Student: A glutamate sits amid hydrophobic side chains on our target, an AraC/XylS-type helix-turn-helix protein from Bacillota. The target sequence is: MRIQDIADELYLNANYLSEIFRQHEGLTITDFILREKVGLTKNLLSYSPYSYSEIAAYLGFSSQSHLGKTFKKHTGMTLKQYRDQFGVREF

The starting nanobody, numbered sequentially rather than by an antibody scheme, is: QVQLQESGGGLVQAGGSLRVSCAASGRGPLLYAMAWFRQAPGKEREFLAAMYGSGITVYGDSVRGRFTISRDYAKNSVDLQLDGLRPEDTAVYYCAALRPFQLRLGEENVAYWGQGTQVTVSS

A model of the two together, with the target as the first chain:
Amino acid sequence: MRIQDIADELYLNANYLSEIFRQHEGLTITDFILREKVGLTKNLLSYSPYSYSEIAAYLGFSSQSHLGKTFKKHTGMTLKQYRDQFGVREF
Amino acid sequence: QVQLQESGGGLVQAGGSLRVSCAASGRGPLLYAMAWFRQAPGKEREFLAAMYGSGITVYGDSVRGRFTISRDYAKNSVDLQLDGLRPEDTAVYYCAALRPFQLRLGEENVAYWGQGTQVTVSS
């Protein structure tokens, strides 16, 4: 589904829907969603005590395994490697 | 449930700078993209800036080049640096948490609002 189709269906100005993509040339909707899921995963690994399964559930991954595979593909690191390196001590 | 509290508003001379801050608390504030809006007297609430979990930022046309959004995940805060202020920037400034994965930047897609902080720019 293209941005213009979404705007027309919702009676919205296409400029509202495209502003993210206008300011970030070359970014697709699929790319945006994937980058956001990965970015939020990094934040939760670094600054929260959430378990890997909780993170997967919150971000709409089908499983902890799916999250881990996606995360490693995108970052080059496992969830554990990332948390060990960038996690702050939580109490 | 996320609670948002703005601070840093005040009176500043035209051409001056000000930093408004938004402290986030409650369950799961790290799950949200964070944004700033403002509402001047007699006007509709206006989108200013957003920062997504990926680090992607988006700015409204009226403030591009003058305002800078930043986020401190350790402090669970989001700030907006206001530079080159003009009298027309006088408004109540609101922190907002956007619904996850939201592509639209209108107020209808805000999950949580702060209480607002007043910024007044004198000529």

Tutor: That is target Glu36, which hydrogen-bonds with the binder's CDR2 loop. Every structure and outcome here is computed, not measured.

Student: Is binding gained or reduced with leucine 105 to glycine?

Tutor: Reduced, in the prediction. This CDR3 leucine only grazes target Ile20, but with glycine the binder shifts, and its Leu103 leaves target Ile29 and Phe32. Glycine's flexibility may loosen the loop. The starting design remains the current lead.

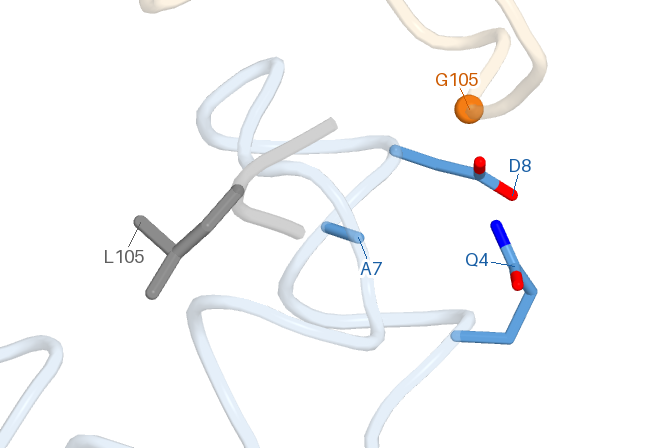
Leucine 105 to glycine near target Gln4, Ala7 and Asp8, old binder overlaid on the new pose, with old side chains gray, new orange and target residues blue. Each close-up shows one of several predicted models, with close polar atoms joined by dashes; the description keeps to bonds found in a majority of the models.

Student: Is binding enhanced by leucine 30 to isoleucine, tyrosine 52 to histidine, serine 54 to arginine and leucine 103 to phenylalanine?

Tutor: No, predicted binding is greatly diminished, with no reliable placement. Binder Tyr52 and Leu103 both lie against target Ile20 and Phe32, so reshaping them together may spoil that hydrophobic fit.

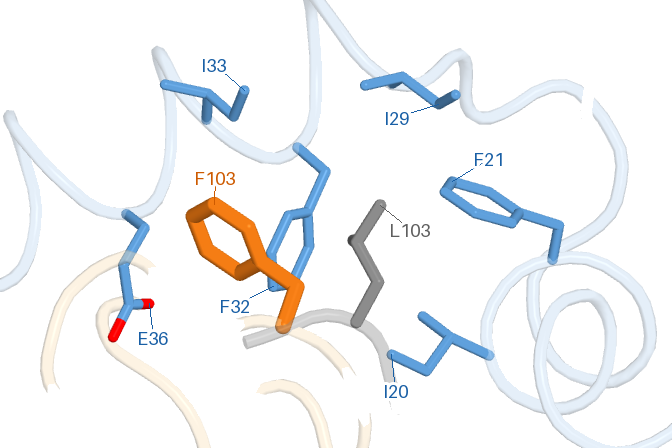
Leucine 103 to phenylalanine, overlaid on the earlier pose near target Ile20, Phe21 and Phe32.

Student: Would leucine 30 to methionine, leucine 31 to isoleucine and tyrosine 59 to phenylalanine be a step backward?

Tutor: Yes, modelled binding worsens. Both CDR1 positions still touch target Leu44, but 30 loses target Tyr47 and 31 loses target Tyr58, which may explain it. Position 59 keeps its hydrogen bond to target Gln23, which uses the backbone and needs no hydroxyl.

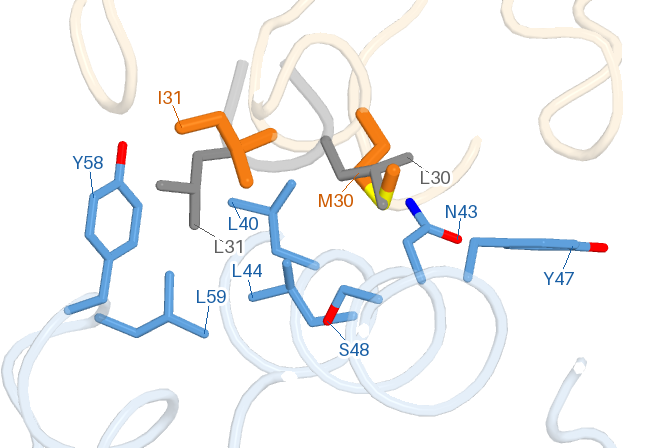
Leucine 30 to methionine and leucine 31 to isoleucine, near target Leu44, Tyr47 and Tyr58.

Student: Gain or reduction with glycine 53 to phenylalanine, isoleucine 56 to phenylalanine, threonine 57 to glutamate and phenylalanine 101 to leucine?

Tutor: A large predicted reduction, with no dependable docking. In the current lead, Gly53 bonds to target Glu36 and Ile56 nestles against target His24, Leu27 and Phe32. Two new rings might crowd CDR2.

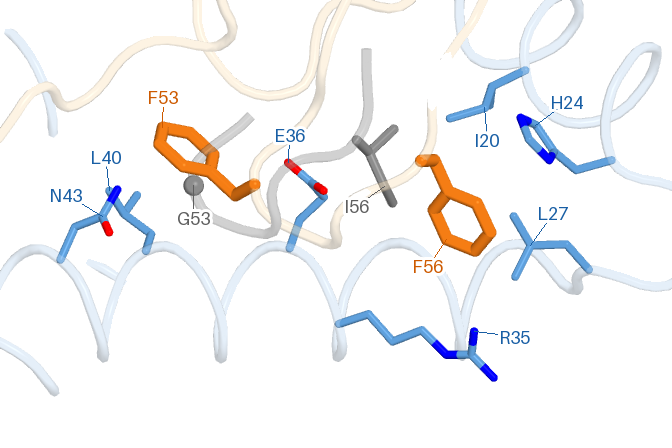
Isoleucine 56 and glycine 53 to phenylalanine, near target His24, Leu27 and Glu36.

Student: Does proline 29 to alanine enhance binding?

Tutor: Yes, it is predicted to, and this candidate becomes the current lead. Neither residue steadily touches the target, but binder Gly28 and Gly53 gain backbone hydrogen bonds to target Tyr50 and Asn43, respectively. Removing proline's ring may let CDR1 settle differently.

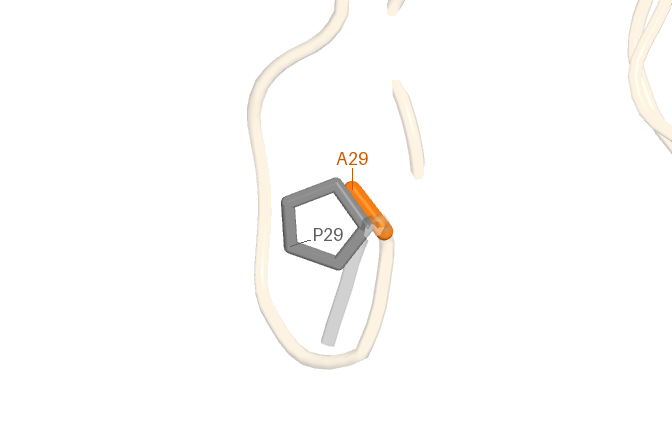
Proline 29 to alanine, with no target residue close enough to draw.

Student: Would leucine 30 to tyrosine, phenylalanine 101 to leucine, leucine 103 to lysine and glycine 106 to alanine set us back?

Tutor: Yes, expected binding worsens sharply, and the placement is uncertain. Binder Leu103 sits among target Leu17, Ile20, Phe21 and Phe32, where burying a lysine's charge would probably be costly.

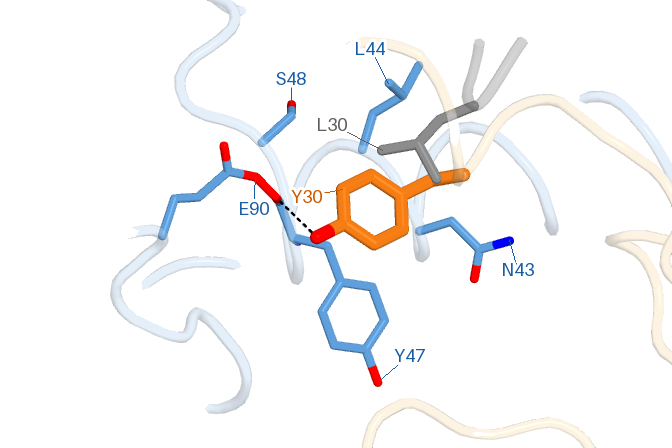
Leucine 30 to tyrosine, near target Asn43, Leu44 and Tyr47.

Student: Is binding gained or reduced with leucine 30 to serine, serine 54 to leucine and leucine 105 to serine?

Tutor: Much reduced, the prediction says, with no trustworthy complex. Leucine cannot replace Ser54's side-chain hydrogen bond to target Glu36, and serine at 30 offers little surface for target Leu44 and Tyr47. Either could matter.

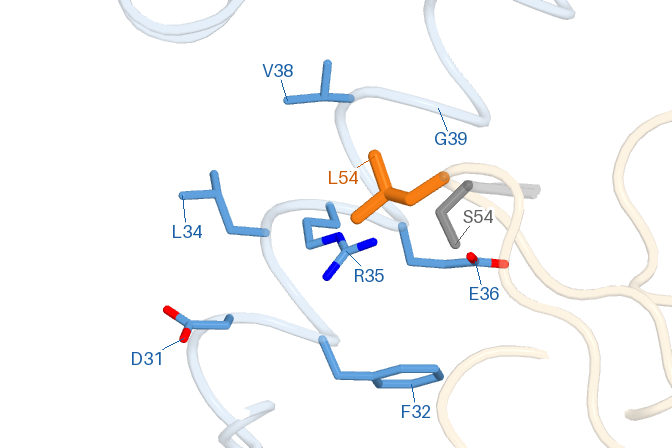
Serine 54 to leucine, overlaid on the earlier pose near target Arg35 and Glu36.

Student: Is binding enhanced by arginine 27 to alanine, glycine 53 to leucine and leucine 105 to isoleucine?

Tutor: No, computed binding falls steeply. The new Leu53 reaches target Gly39 and Leu40, and Ile105 meets target Tyr16. But removing binder Arg27 sacrifices a salt bridge to target Glu54 and a hydrogen bond to target Tyr58, plausibly the greater cost.

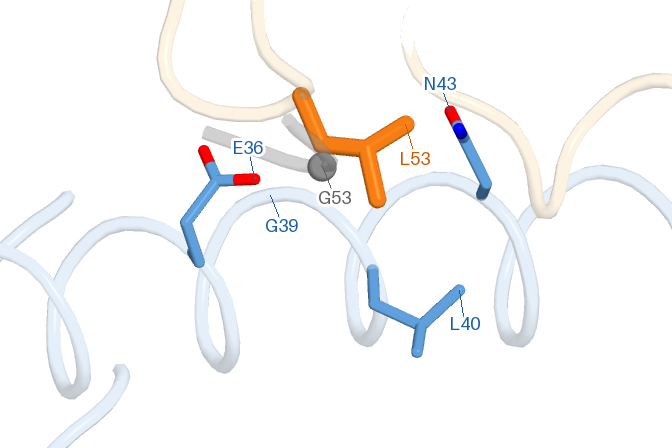
Glycine 53 to leucine, near target Glu36, Gly39 and Leu40.

Student: Would leucine 30 to isoleucine, glycine 53 to leucine and glycine 106 to arginine be a step backward?

Tutor: No, a predicted step forward, and all three enter the current lead. Binder Leu53 covers target Gly39 and Leu40, apparently using the room beside that glycine, and keeps its backbone bond to target Glu36. Ile30 trades target Leu44 for Asn43, adding a backbone bond there, while Arg106 has no steady partner. Leu53 also appears in the previous candidate, so its companions evidently matter.

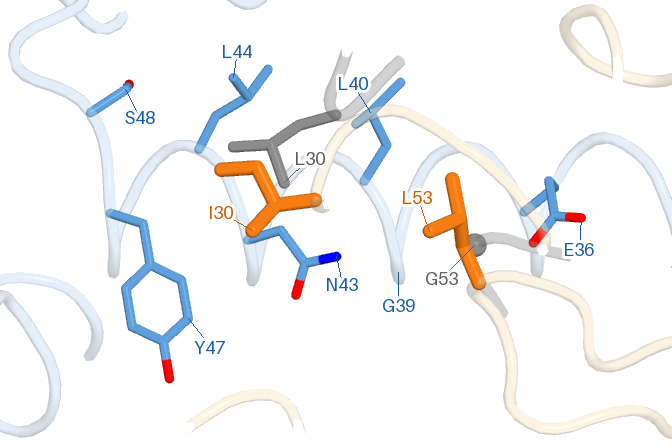
Glycine 53 to leucine and leucine 30 to isoleucine, near target Gly39, Leu40, Asn43 and Tyr47.

Student: Gain or reduction with serine 54 to lysine, threonine 57 to histidine, tyrosine 59 to tryptophan and arginine 106 to asparagine?

Tutor: A heavy predicted reduction, with no settled arrangement. Binder positions 54, 57 and 59 make backbone bonds to target Glu36, His24 and Gln23, respectively. Bulkier side chains may push that backbone away.

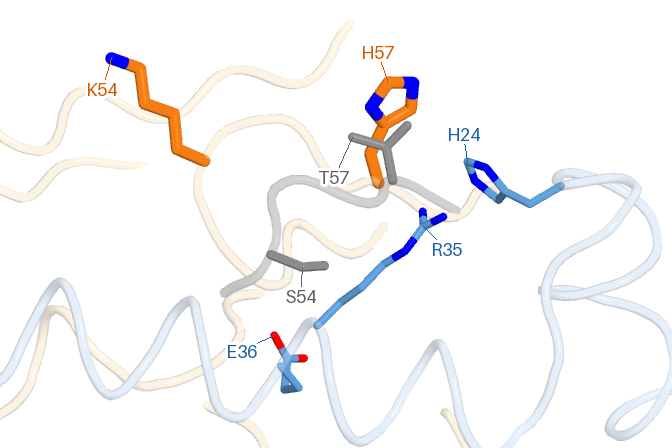
Serine 54 to lysine and threonine 57 to histidine, overlaid on the earlier pose near target His24, Arg35 and Glu36.

Student: Does binding improve with tyrosine 52 to arginine, tyrosine 59 to asparagine, leucine 103 to arginine and arginine 106 to phenylalanine?

Tutor: No, it is predicted to be far weaker, and the docking is unreliable. Positions 52 and 103 both face target Ile20 and Phe32, a greasy surface that probably suits arginine poorly.

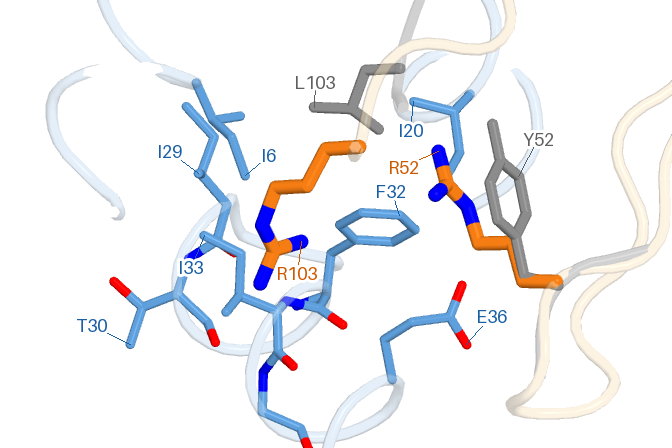
Leucine 103 and tyrosine 52 to arginine, overlaid on the earlier pose near target Ile20, Phe32 and Glu36.

Student: Would glutamate 107 to proline be a step backward?

Tutor: No, the prediction is more like standing still. Neither side chain steadily engages the target, and small contact changes around target Glu36 and Ile3 bring no clear benefit. The current lead stays.

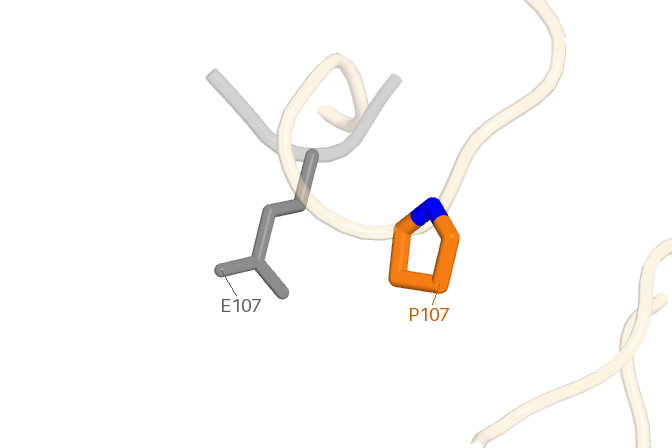
Glutamate 107 to proline, with no target residue near enough to show.

Student: Is binding gained or reduced with isoleucine 30 to leucine, arginine 104 to leucine and arginine 106 to alanine?

Tutor: Greatly reduced, as modelled. Binder Leu30 stops resting against target Asn43 but keeps its backbone bond there, while Leu104 retains target Tyr16 and adds Asn13. These modest changes don't explain so large a drop.

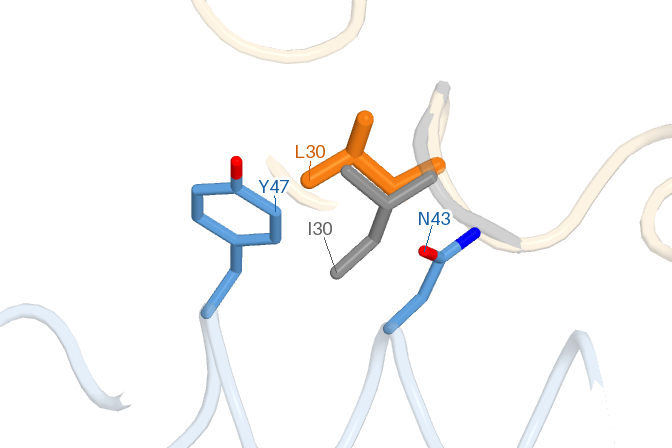
Isoleucine 30 to leucine, beside target Asn43 and Tyr47.

Student: Is binding enhanced by tyrosine 52 to lysine, isoleucine 56 to threonine, tyrosine 59 to arginine and arginine 106 to aspartate?

Tutor: No, expected binding is severely diminished, with no credible placement. Binder Tyr52 and Ile56 flank target Ile20, and polar replacements probably cover it less well.

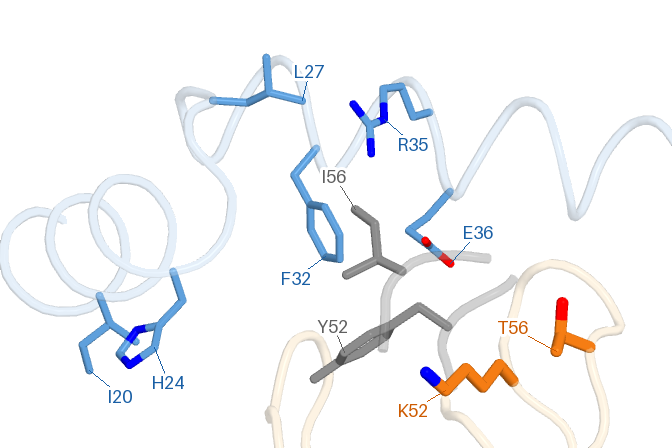
Tyrosine 52 to lysine and isoleucine 56 to threonine, near target Ile20, Leu27 and Phe32.

Student: Would tyrosine 32 to lysine, isoleucine 56 to leucine, leucine 103 to isoleucine and glutamate 107 to proline set us back?

Tutor: No, this is a predicted advance and becomes the current lead. Binder Ile103 keeps target Leu10, Ile20 and Phe32 and adds Ser18 and Phe21. Leu56 preserves its predecessor's contacts, while Lys32 and Pro107 have no steady partners. A snugger CDR3 fit is plausible, though the credit can't be divided.

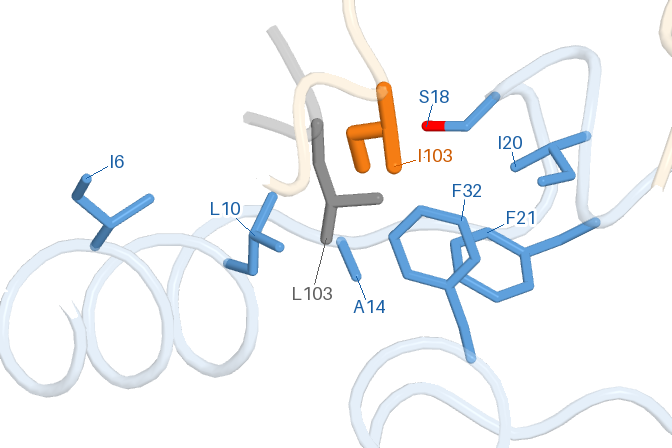
Leucine 103 to isoleucine, among target Leu10, Ser18, Ile20, Phe21 and Phe32.

Student: Gain or reduction with serine 54 to histidine, valine 58 to threonine and isoleucine 103 to threonine?

Tutor: A large computed reduction, with no convincing complex. Binder Val58 and Ile103 both touch target Ile20, and threonine keeps their branching but puts a hydroxyl near that nonpolar surface, probably unfavorably. The current lead stands.

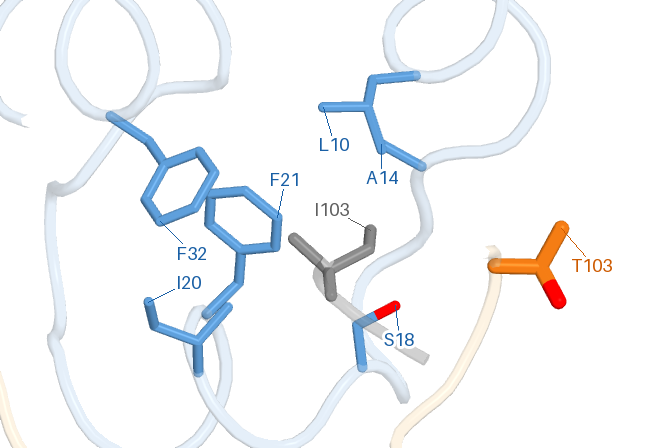
Isoleucine 103 to threonine, overlaid on the earlier pose near target Leu10, Ile20 and Phe32.

Student: Which design is best overall?

Tutor: The one carrying Ala29, Ile30, Lys32, Leu53, Leu56, Ile103, Arg106 and Pro107. It is predicted to bind far better than the start, with a confidently modelled interface: QVQLQESGGGLVQAGGSLRVSCAASGRGAILKAMAWFRQAPGKEREFLAAMYLSGLTVYGDSVRGRFTISRDYAKNSVDLQLDGLRPEDTAVYYCAALRPFQIRLRPENVAYWGQGTQVTVSS

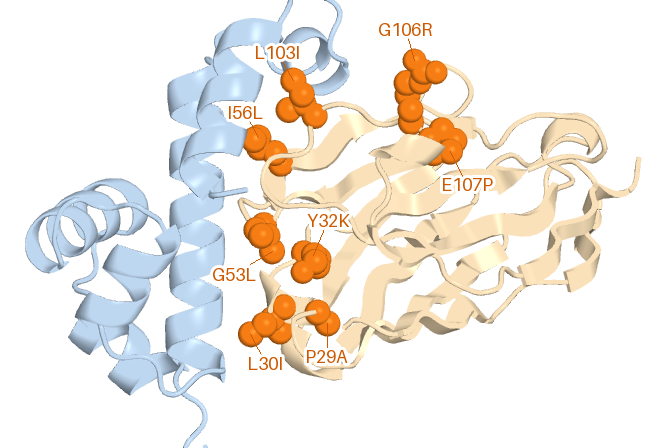
The final complex, target pale blue and binder pale orange, with mutated side chains as orange spheres.

Student: So what does this target want?

Tutor: The predictions favor hydrophobic cover around target Ile20 and Phe32, from aromatic binder Tyr52 and Phe101 and aliphatic Leu56, Val58 and Ile103. They also favor aliphatic side chains at binder 30, 31 and 53, along target Gly39 to Tyr47. Binder backbone at 53, 54, 57 and 59 should stay within hydrogen-bonding reach of target Glu36, His24 and Gln23.

They disfavor glycine at binder 105 and, more tentatively because those mutations come in groups, polar or charged residues at 52, 56 or 103, bulk at 54, and losing Arg27.